Client: The target is an iron-sulfur cluster biosynthesis family protein from Bacillaceae: MNIYITESAETELLSRRPELTSNLLLIKFDIDGCGCVVSGVSKLIEVKEISEGEELLLCNSKCLKVAVQTQYKWAYDNTIIIEYSTTAKMFQLKSPNEMLNPRMMFVPLV

The starting antibody Fv is: VH: QVQLVQSGAEVAKPGTSVKLSCKASGYTSTRSVAQWVKQRPGQGLEWIGTINPNNGYVGYAQKFQGKATLTADKSSKTVYMHLSSLASEDSAVYYCARFSPLRLSDDYYWGQGTSVTVSS VL: DIVMTQSHLSMSTSLGDPVSITCKASQDIKSLVAWYQQKPGQSPRRLIYSASNRDIGVPDRFTGSGAGTDFTFTISSVQAEDLAVYYCQQLYTLPYTFGGGTKLEIK

Computed backbone of the complex, before any changes:
Amino acid sequence: MNIYITESAETELLSRRPELTSNLLLIKFDIDGCGCVVSGVSKLIEVKEISEGEELLLCNSKCLKVAVQTQYKWAYDNTIIIEYSTTAKMFQLKSPNEMLNPRMMFVPLV
Amino acid sequence: QVQLVQSGAEVAKPGTSVKLSCKASGYTSTRSVAQWVKQRPGQGLEWIGTINPNNGYVGYAQKFQGKATLTADKSSKTVYMHLSSLASEDSAVYYCARFSPLRLSDDYYWGQGTSVTVSS
Amino acid sequence: DIVMTQSHLSMSTSLGDPVSITCKASQDIKSLVAWYQQKPGQSPRRLIYSASNRDIGVPDRFTGSGAGTDFTFTISSVQAEDLAVYYCQQLYTLPYTFGGGTKLEIK
Repeated sequence: MNIYITESAETELLSRRPELTSNLLLIKFDIDGCGCVVSGVSKLIEVKEISEGEELLLCNSKCLKVAVQTQYKWAYDNTIIIEYSTTAKMFQLKSPNEMLNPRMMFVPLV
Repeated sequence: QVQLVQSGAEVAKPGTSVKLSCKASGYTSTRSVAQWVKQRPGQGLEWIGTINPNNGYVGYAQKFQGKATLTADKSSKTVYMHLSSLASEDSAVYYCARFSPLRLSDDYYWGQGTSVTVSS
Repeated sequence: DIVMTQSHLSMSTSLGDPVSITCKASQDIKSLVAWYQQKPGQSPRRLIYSASNRDIGVPDRFTGSGAGTDFTFTISSVQAEDLAVYYCQQLYTLPYTFGGGTKLEIK
């Protein structure tokens, strides 16, 4: 399983959080919502290190590292894509043939 | 919009094997995976395993390790379950279902079930 | 493996009365439970996903609630067509285990 970060997504991420050169991104399937509609969708979260049950993906970026929750890895396509839509001003999670999350929230480390 | 059509009823002798099929008619999302479920007469639903046709992943419940083998033909939108070393306890209705584990709001589809009867 | 326990094998109710069916997980599964209806001789049908969300076309009388380990499926006013066996299933981690089922009967 690998991940492709588009040029627009990499530029936007590093612009918002230069610390991502030292920190990591986690694609988290968010199930802890308080009953909101977005419960059970992926978020992009800045973390300092990966935890037990998380693993790094093969990534095209030289600057960014991306991880996924191991328990959900089986359910993704072999390639997933992080995009930033400049028109929508939103991050997106895609597969080569399908939109997975058209409005993926980025949660920076506080 | 998606219909799952399973193969016809099977009658088999103990110690033999059977291969069941489940074909999707219509569009299948790359988020969609298949699962197989066993139901003995008058009993509940029992999860057998899952196959992700899009990446080739297969997972089984421990009870069905070595009993069931899941495969897929992505071009024909068909998933298969091979049951080996058939015994009377394998007599059941077997369902396939398709759903999206990363987007549960997507539709959940069940096949009509395939009856397997193991008798001598 | 996560064990899903439905404490009642069957429940009897009168038409128009409310009924609640419970399901208990052996560990925290967040809200990742689905509820299924299986009428005699039919395939199962998902009614509720993620503990509380109704599928498209599911009547408002069907509701789900709970989080963590304790989940409840409620029919606010039982109709004749609601006679079925109801199953919970956890979708938190493989294997995706089912509860034992609760048969709803009308007295």

Consultant: All structures and binding outcomes here are computer predictions, not measurements.

Client: Numbering sequentially along the heavy (H:) and light (L:) chains, the first trial puts proline in place of H:Leu104, a CDR-H3 residue without steady target contact. What happens?

Consultant: Predicted binding is improved, making this the working design. H:Pro104 and L:Leu32 both gain contact with the target's Phe29. Proline may stiffen the loop in a useful shape.

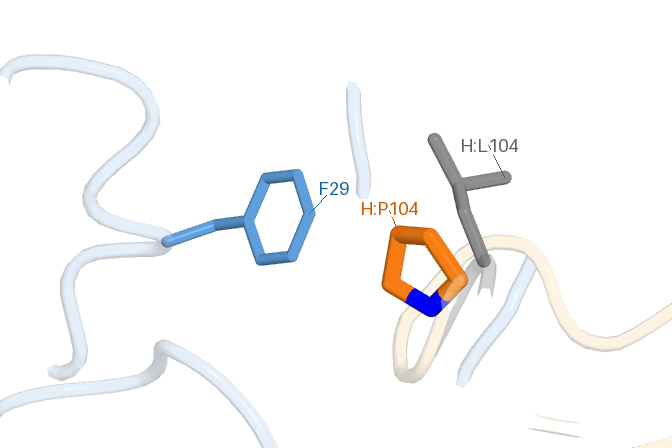
Proline (orange) in place of H:Leu104 (gray), with the target's Phe29 (blue). These views use one predicted model apiece and draw its polar contacts as dashes; only those that persist from model to model count as bonds in the text.

Client: What about tyrosine in place of L:Leu94, which rests against the target's Trp74 from CDR-L3?

Consultant: Predicted binding is sharply reduced, and no reliable pose emerges. The larger ring may crowd the tryptophan.

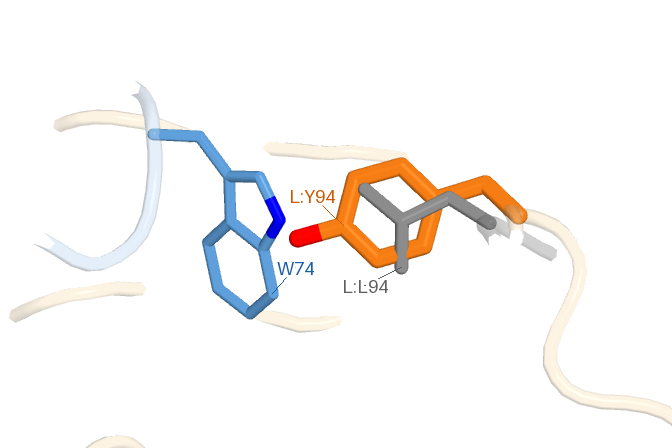
Tyrosine in place of L:Leu94, overlaid on the earlier pose beside target Trp74.

Client: And isoleucine in place of H:Arg103, which touches the target's Ser39?

Consultant: Predicted binding is essentially unchanged, so arginine stays. Isoleucine meets the target's Leu100 instead, suggesting that the charge is dispensable at this stage.

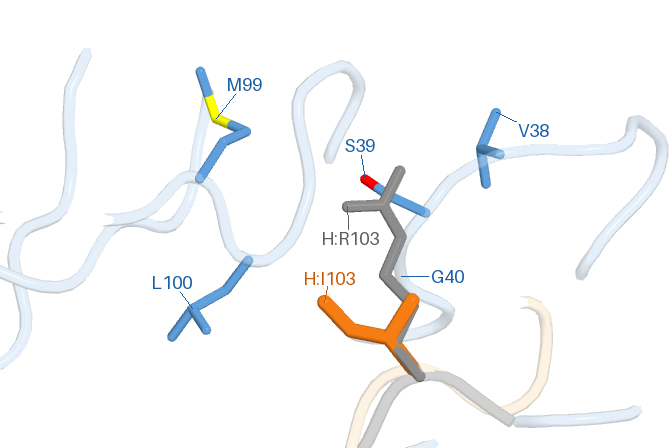
Isoleucine in place of H:Arg103, with target Ser39 and Leu100.

Client: Next come glutamate in place of H:Leu102 and valine in place of L:Leu94. The first leucine contacts the target's Phe29, Tyr72, Ala75 and Tyr76; the second, Trp74.

Consultant: The pair is expected to reduce affinity greatly, leaving no dependable pose. Burying a charge among aromatic rings is probably costly, though the shorter valine may contribute.

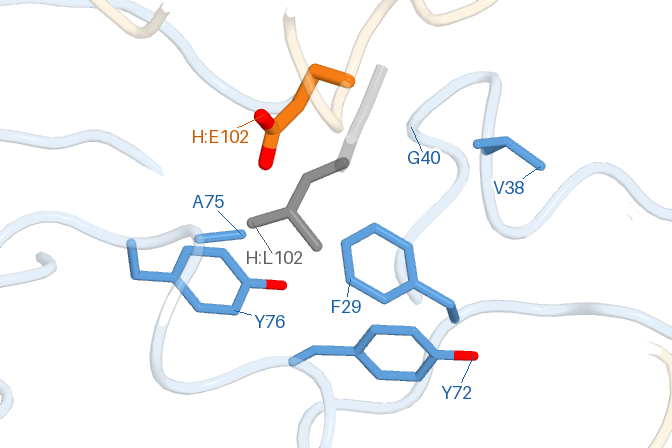
Glutamate in place of H:Leu102, with target Phe29, Tyr72, Ala75 and Tyr76.

Client: How does glycine in place of H:Leu102, in that same pocket, fare alone?

Consultant: Predicted binding is greatly reduced, without a credible pose. Glycine presumably leaves the hydrophobic pocket empty and loosens the loop.

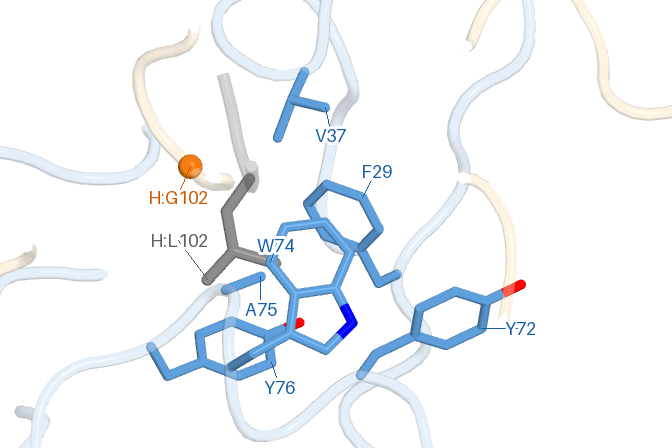
Glycine in place of H:Leu102, with target Phe29, Tyr72, Ala75 and Tyr76.

Client: In CDR-H1, what about asparagine in place of H:Arg31? The arginine forms a salt bridge with the target's Glu98, hydrogen-bonds to Met99's backbone and touches Leu100.

Consultant: Predicted binding is about the same, so it is not kept. Asparagine hydrogen-bonds to the target's Ser95 and Glu98, while H:Arg103 takes over the bond to Met99, plausibly compensating.

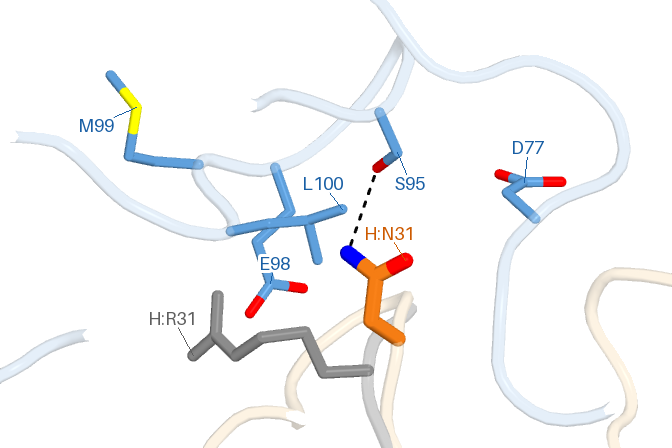
Asparagine in place of H:Arg31, with target Ser95, Glu98, Met99 and Leu100.

Client: CDR-H2 now gets arginine in place of H:Asn55 and histidine in place of H:Tyr57. The asparagine hydrogen-bonds to the target's backbone at Trp74 and Tyr76, and the tyrosine leans on Trp74.

Consultant: Together they are expected to reduce affinity severely, and no trustworthy pose results. Arginine may be too long for those bonds, or histidine too polar for the packing.

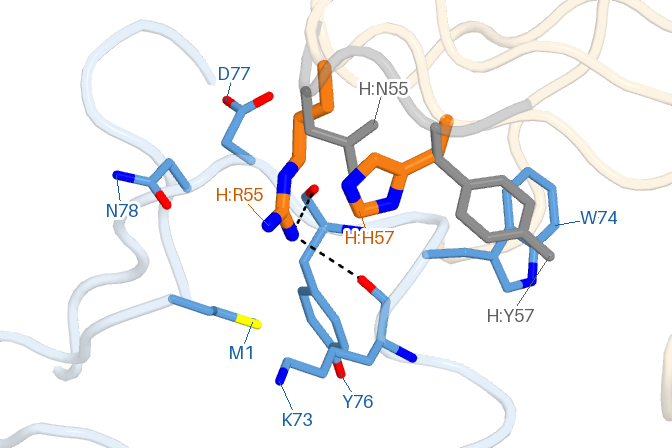
Arginine in place of H:Asn55 and histidine in place of H:Tyr57, with target Trp74 and Tyr76.

Client: What about glutamine in place of H:Arg31, with histidine in place of both H:Asn54 and H:Arg103? The arginines engage the target's Glu98 and Ser39, respectively; the asparagine grazes Asp77 and Asn78.

Consultant: Predicted binding is much reduced, with the pose uncertain. Removing both arginines may leave the acidic Glu98 poorly partnered, but no single substitution can be blamed.

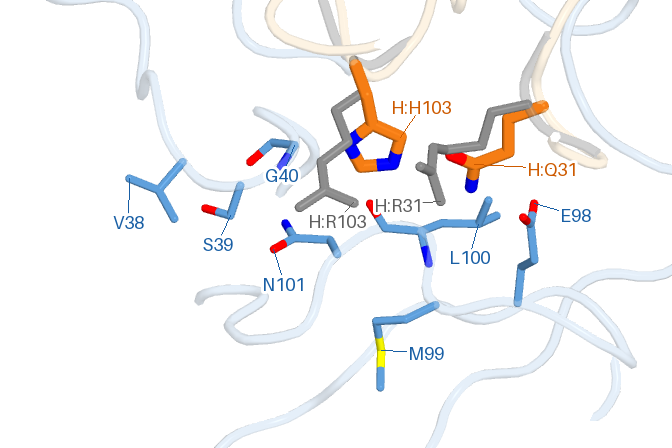
Histidine in place of H:Arg103 and glutamine in place of H:Arg31, overlaid on the earlier pose near target Ser39 and Glu98.

Client: Suppose asparagine in place of H:Arg31, the partner of target Glu98, comes with phenylalanine in place of H:Tyr57, beside target Trp74?

Consultant: Predicted binding is effectively unchanged, and neither is adopted. Asparagine lies against Glu98 and phenylalanine still meets Trp74, so the tyrosine's hydroxyl seems unnecessary.

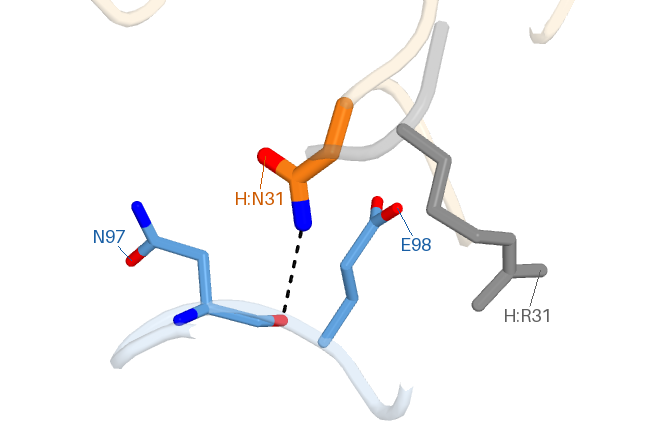
Asparagine in place of H:Arg31, with the old binder overlaid on the new pose near target Asn97 and Glu98.

Client: Then comes tyrosine in place of H:Leu102, in the pocket by target Phe29, and threonine in place of L:Tyr96, which contacts target Trp74.

Consultant: A large reduction in affinity is expected, with no convincing pose. Tyrosine could overfill the pocket, and threonine could leave Trp74 poorly covered.

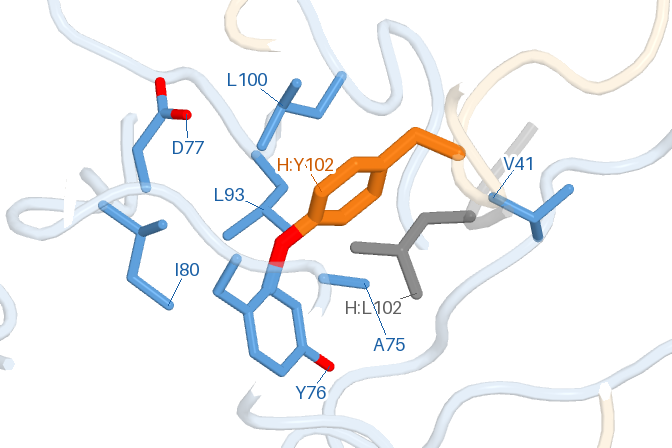
Tyrosine in place of H:Leu102, with target Val41, Ala75, Tyr76 and Leu100.

Client: What about isoleucine in place of H:Thr28, which has no lasting target contact, plus asparagine in place of H:Arg31, still paired with target Glu98?

Consultant: Predicted binding is improved, and both join the working design. H:Asn31 hydrogen-bonds to the target's Ser95 and touches Leu100, while H:Arg103 now bridges to Glu98, bonds to Met99's backbone and also meets Leu100. Asparagine alone was neutral, which implicates H:Ile28, yet it makes no steady contact that would explain the gain.

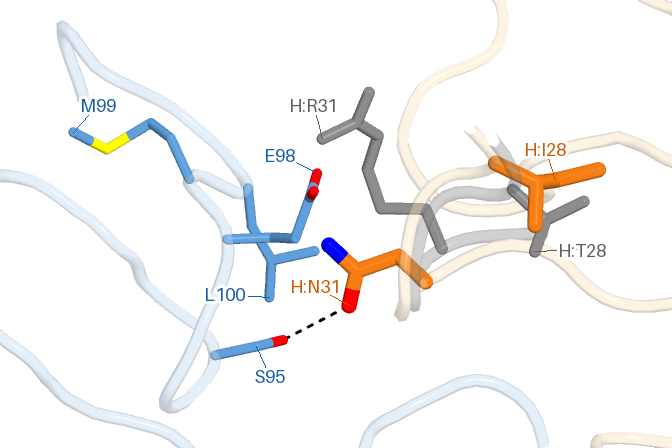
Asparagine in place of H:Arg31 and isoleucine in place of H:Thr28, with target Ser95, Glu98 and Leu100.

Client: In CDR-L1, how about methionine in place of L:Leu32, now against the target's Phe29 and Tyr72?

Consultant: Predicted binding is reduced. Methionine keeps Phe29 but trades Tyr72 for Ile31, and L:Lys30 loses the target's Asp30. Leucine may fit this particular pose better.

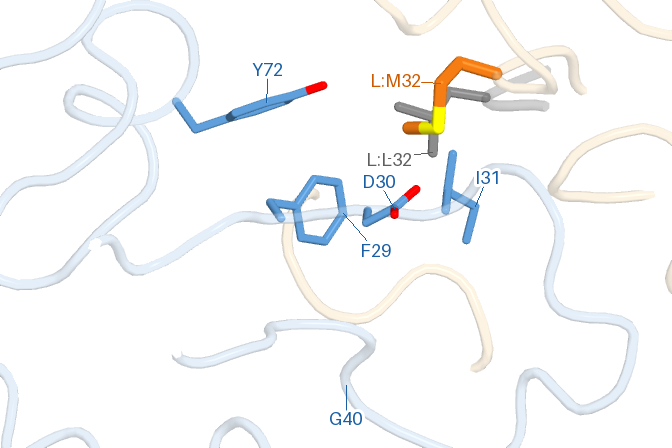
Methionine in place of L:Leu32, with target Phe29, Ile31 and Tyr72.

Client: And histidine in place of L:Tyr92, which contacts the target's Asp30 and Gln71 and forms a backbone hydrogen bond to the latter?

Consultant: This is expected to reduce affinity. The backbone bond survives but the packing disappears, probably because the smaller ring covers less surface.

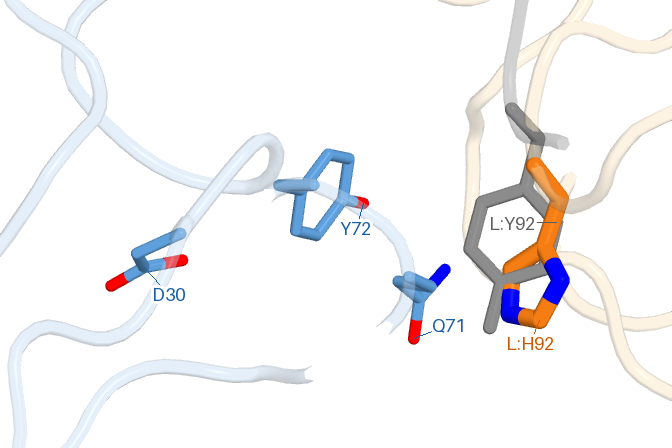
Histidine in place of L:Tyr92, with target Asp30, Gln71 and Tyr72.

Client: What does leucine in place of H:Arg103 do, with the arginine now engaging the target's Glu98, Met99 and Leu100?

Consultant: Predicted binding is drastically reduced, and no reliable pose remains. Isoleucine was tolerated while H:Arg31 paired with Glu98; with that arginine gone, this one appears to be needed.

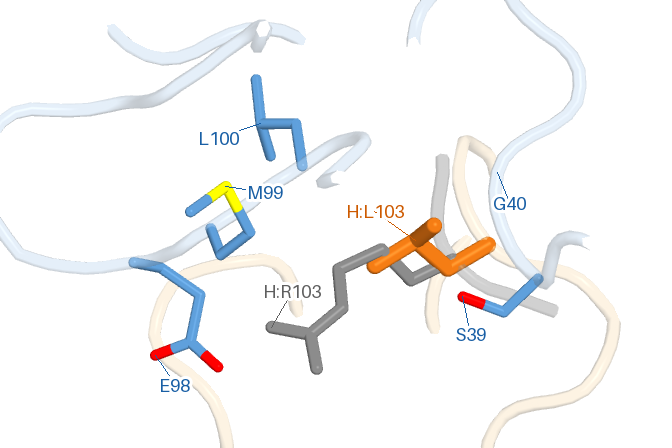
Leucine in place of H:Arg103, with target Glu98, Met99 and Leu100.

Client: What about leucine in place of H:Pro104, which sits against the target's Phe29?

Consultant: The reversal is expected to reduce affinity greatly. Leucine finds no steady contact, and H:Arg103 loses its salt bridge, suggesting that proline also positions its neighbor.

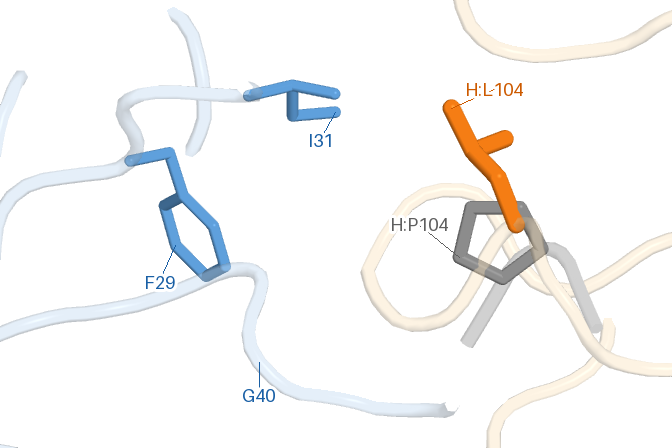
Leucine in place of H:Pro104, with target Phe29, Ile31 and Gly40.

Client: Next are phenylalanine in place of H:Tyr57, against target Trp74, and glutamate in place of L:Lys30, against target Asp30.

Consultant: Predicted binding is reduced. Phenylalanine retains Trp74, but glutamate only brushes the target's Phe29 and Asp32, and H:Leu102 loses Phe29. Since phenylalanine was tolerated earlier, repulsion between glutamate and the aspartates is the likelier cause.

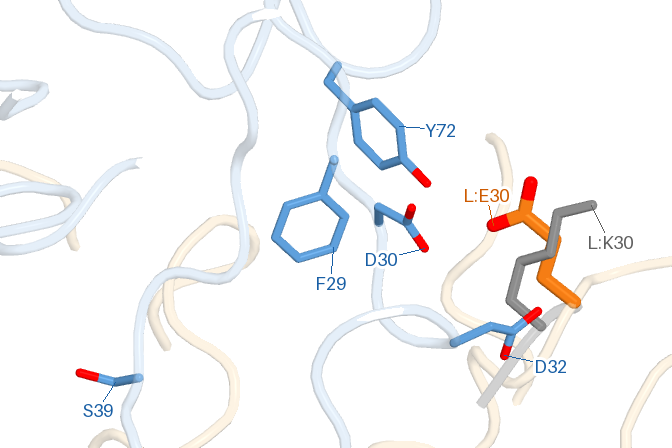
Glutamate in place of L:Lys30, with target Phe29, Asp30 and Asp32.

Client: Consider histidine in place of H:Tyr27, methionine in place of L:Leu32 and leucine in place of L:Tyr96. On the target, the old residues respectively hydrogen-bond to Glu98, contact Phe29 and Tyr72, and touch Trp74.

Consultant: The combination is expected to enhance affinity and becomes the working design. The pose shifts: histidine scarcely reaches Glu98, methionine spans Phe29, Asp30 and Ile31, and leucine keeps Trp74. H:Thr30 and H:Asn31 gain hydrogen bonds to the target's Asp77, while H:Val33 and H:Thr50 leave Trp74. Methionine alone was unfavorable, so the gain may depend on the new pose; no substitution gets individual credit.

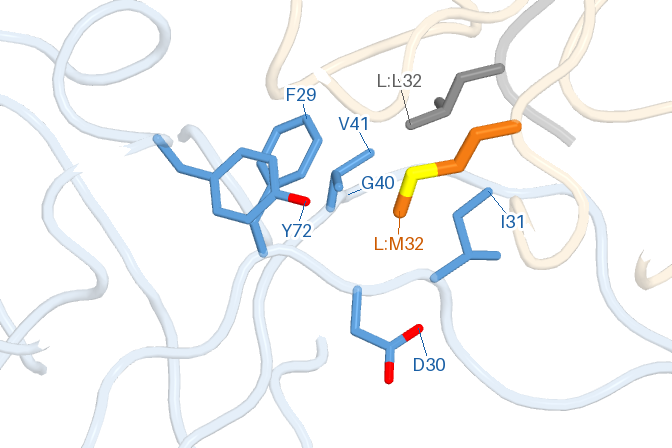
Methionine in place of L:Leu32, with target Phe29, Asp30 and Ile31.

Client: What about tyrosine in place of both H:His27 and L:Leu96, with alanine in place of L:Met32? Histidine skims target Glu98, leucine touches Trp74, and methionine covers Phe29 through Ile31.

Consultant: Predicted binding is reduced. The tyrosines bond to Glu98 and contact Trp74 again, but alanine hardly reaches Ile31, and those Asp77 bonds vanish. Lost packing and a drift toward the earlier pose may both contribute.

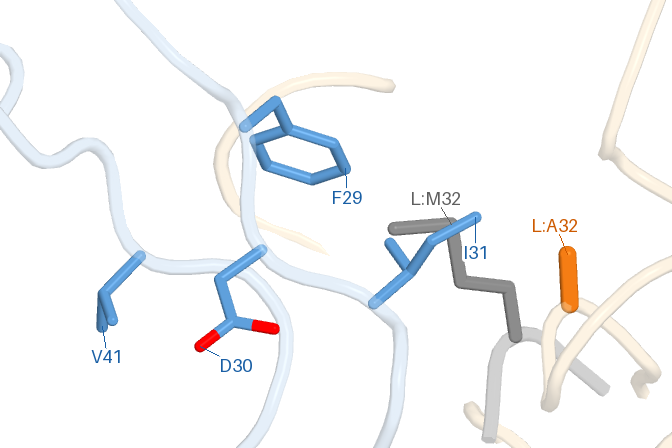
Alanine in place of L:Met32, with target Phe29, Asp30 and Ile31.

Client: Which design is best overall?

Consultant: The one carrying H:His27, H:Ile28, H:Asn31, H:Pro104, L:Met32 and L:Leu96, whose predicted binding is greatly improved over the start: VH: QVQLVQSGAEVAKPGTSVKLSCKASGHISTNSVAQWVKQRPGQGLEWIGTINPNNGYVGYAQKFQGKATLTADKSSKTVYMHLSSLASEDSAVYYCARFSPLRPSDDYYWGQGTSVTVSS VL: DIVMTQSHLSMSTSLGDPVSITCKASQDIKSMVAWYQQKPGQSPRRLIYSASNRDIGVPDRFTGSGAGTDFTFTISSVQAEDLAVYYCQQLYTLPLTFGGGTKLEIK

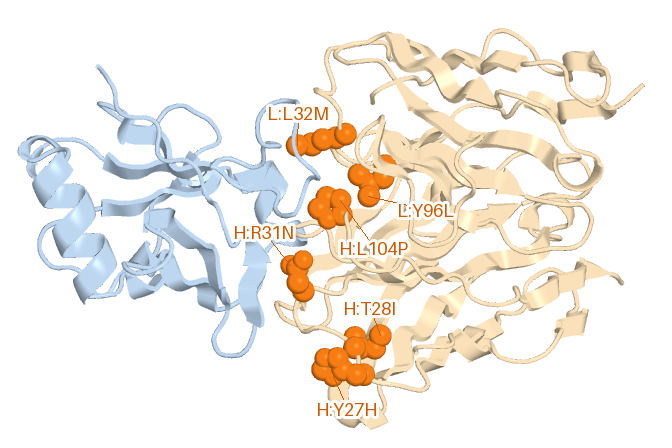
The final complex, with the target pale blue, the binder pale orange and side chains differing from the start as orange spheres.

Client: What does this target want from a binder?

Consultant: The predictions favor hydrophobic coverage of two target patches. Trp74 is surrounded by H:Tyr57, H:Phe99, H:Pro101, L:Leu94 and L:Leu96. The patch around Phe29 and Val41 takes a medium-sized nonpolar side chain, H:Leu102, flanked by rigid H:Pro104, L:Met32 and aromatic L:Tyr92.

The polar edge suits an arginine for the target's Glu98, here H:Arg103, and small hydrogen-bonding residues: H:Thr30 and H:Asn31 for Asp77, and H:Asn52 and H:Asn55 for the nearby backbone.

The predictions argue against emptying the H:Leu102 pocket, enlarging L:Leu94, shrinking L:Tyr92, or removing H:Pro104 or Glu98's remaining arginine partner. Less certainly, since these came in combinations, they disfavor charge or extra bulk in that pocket and an acidic residue near the target's Asp30.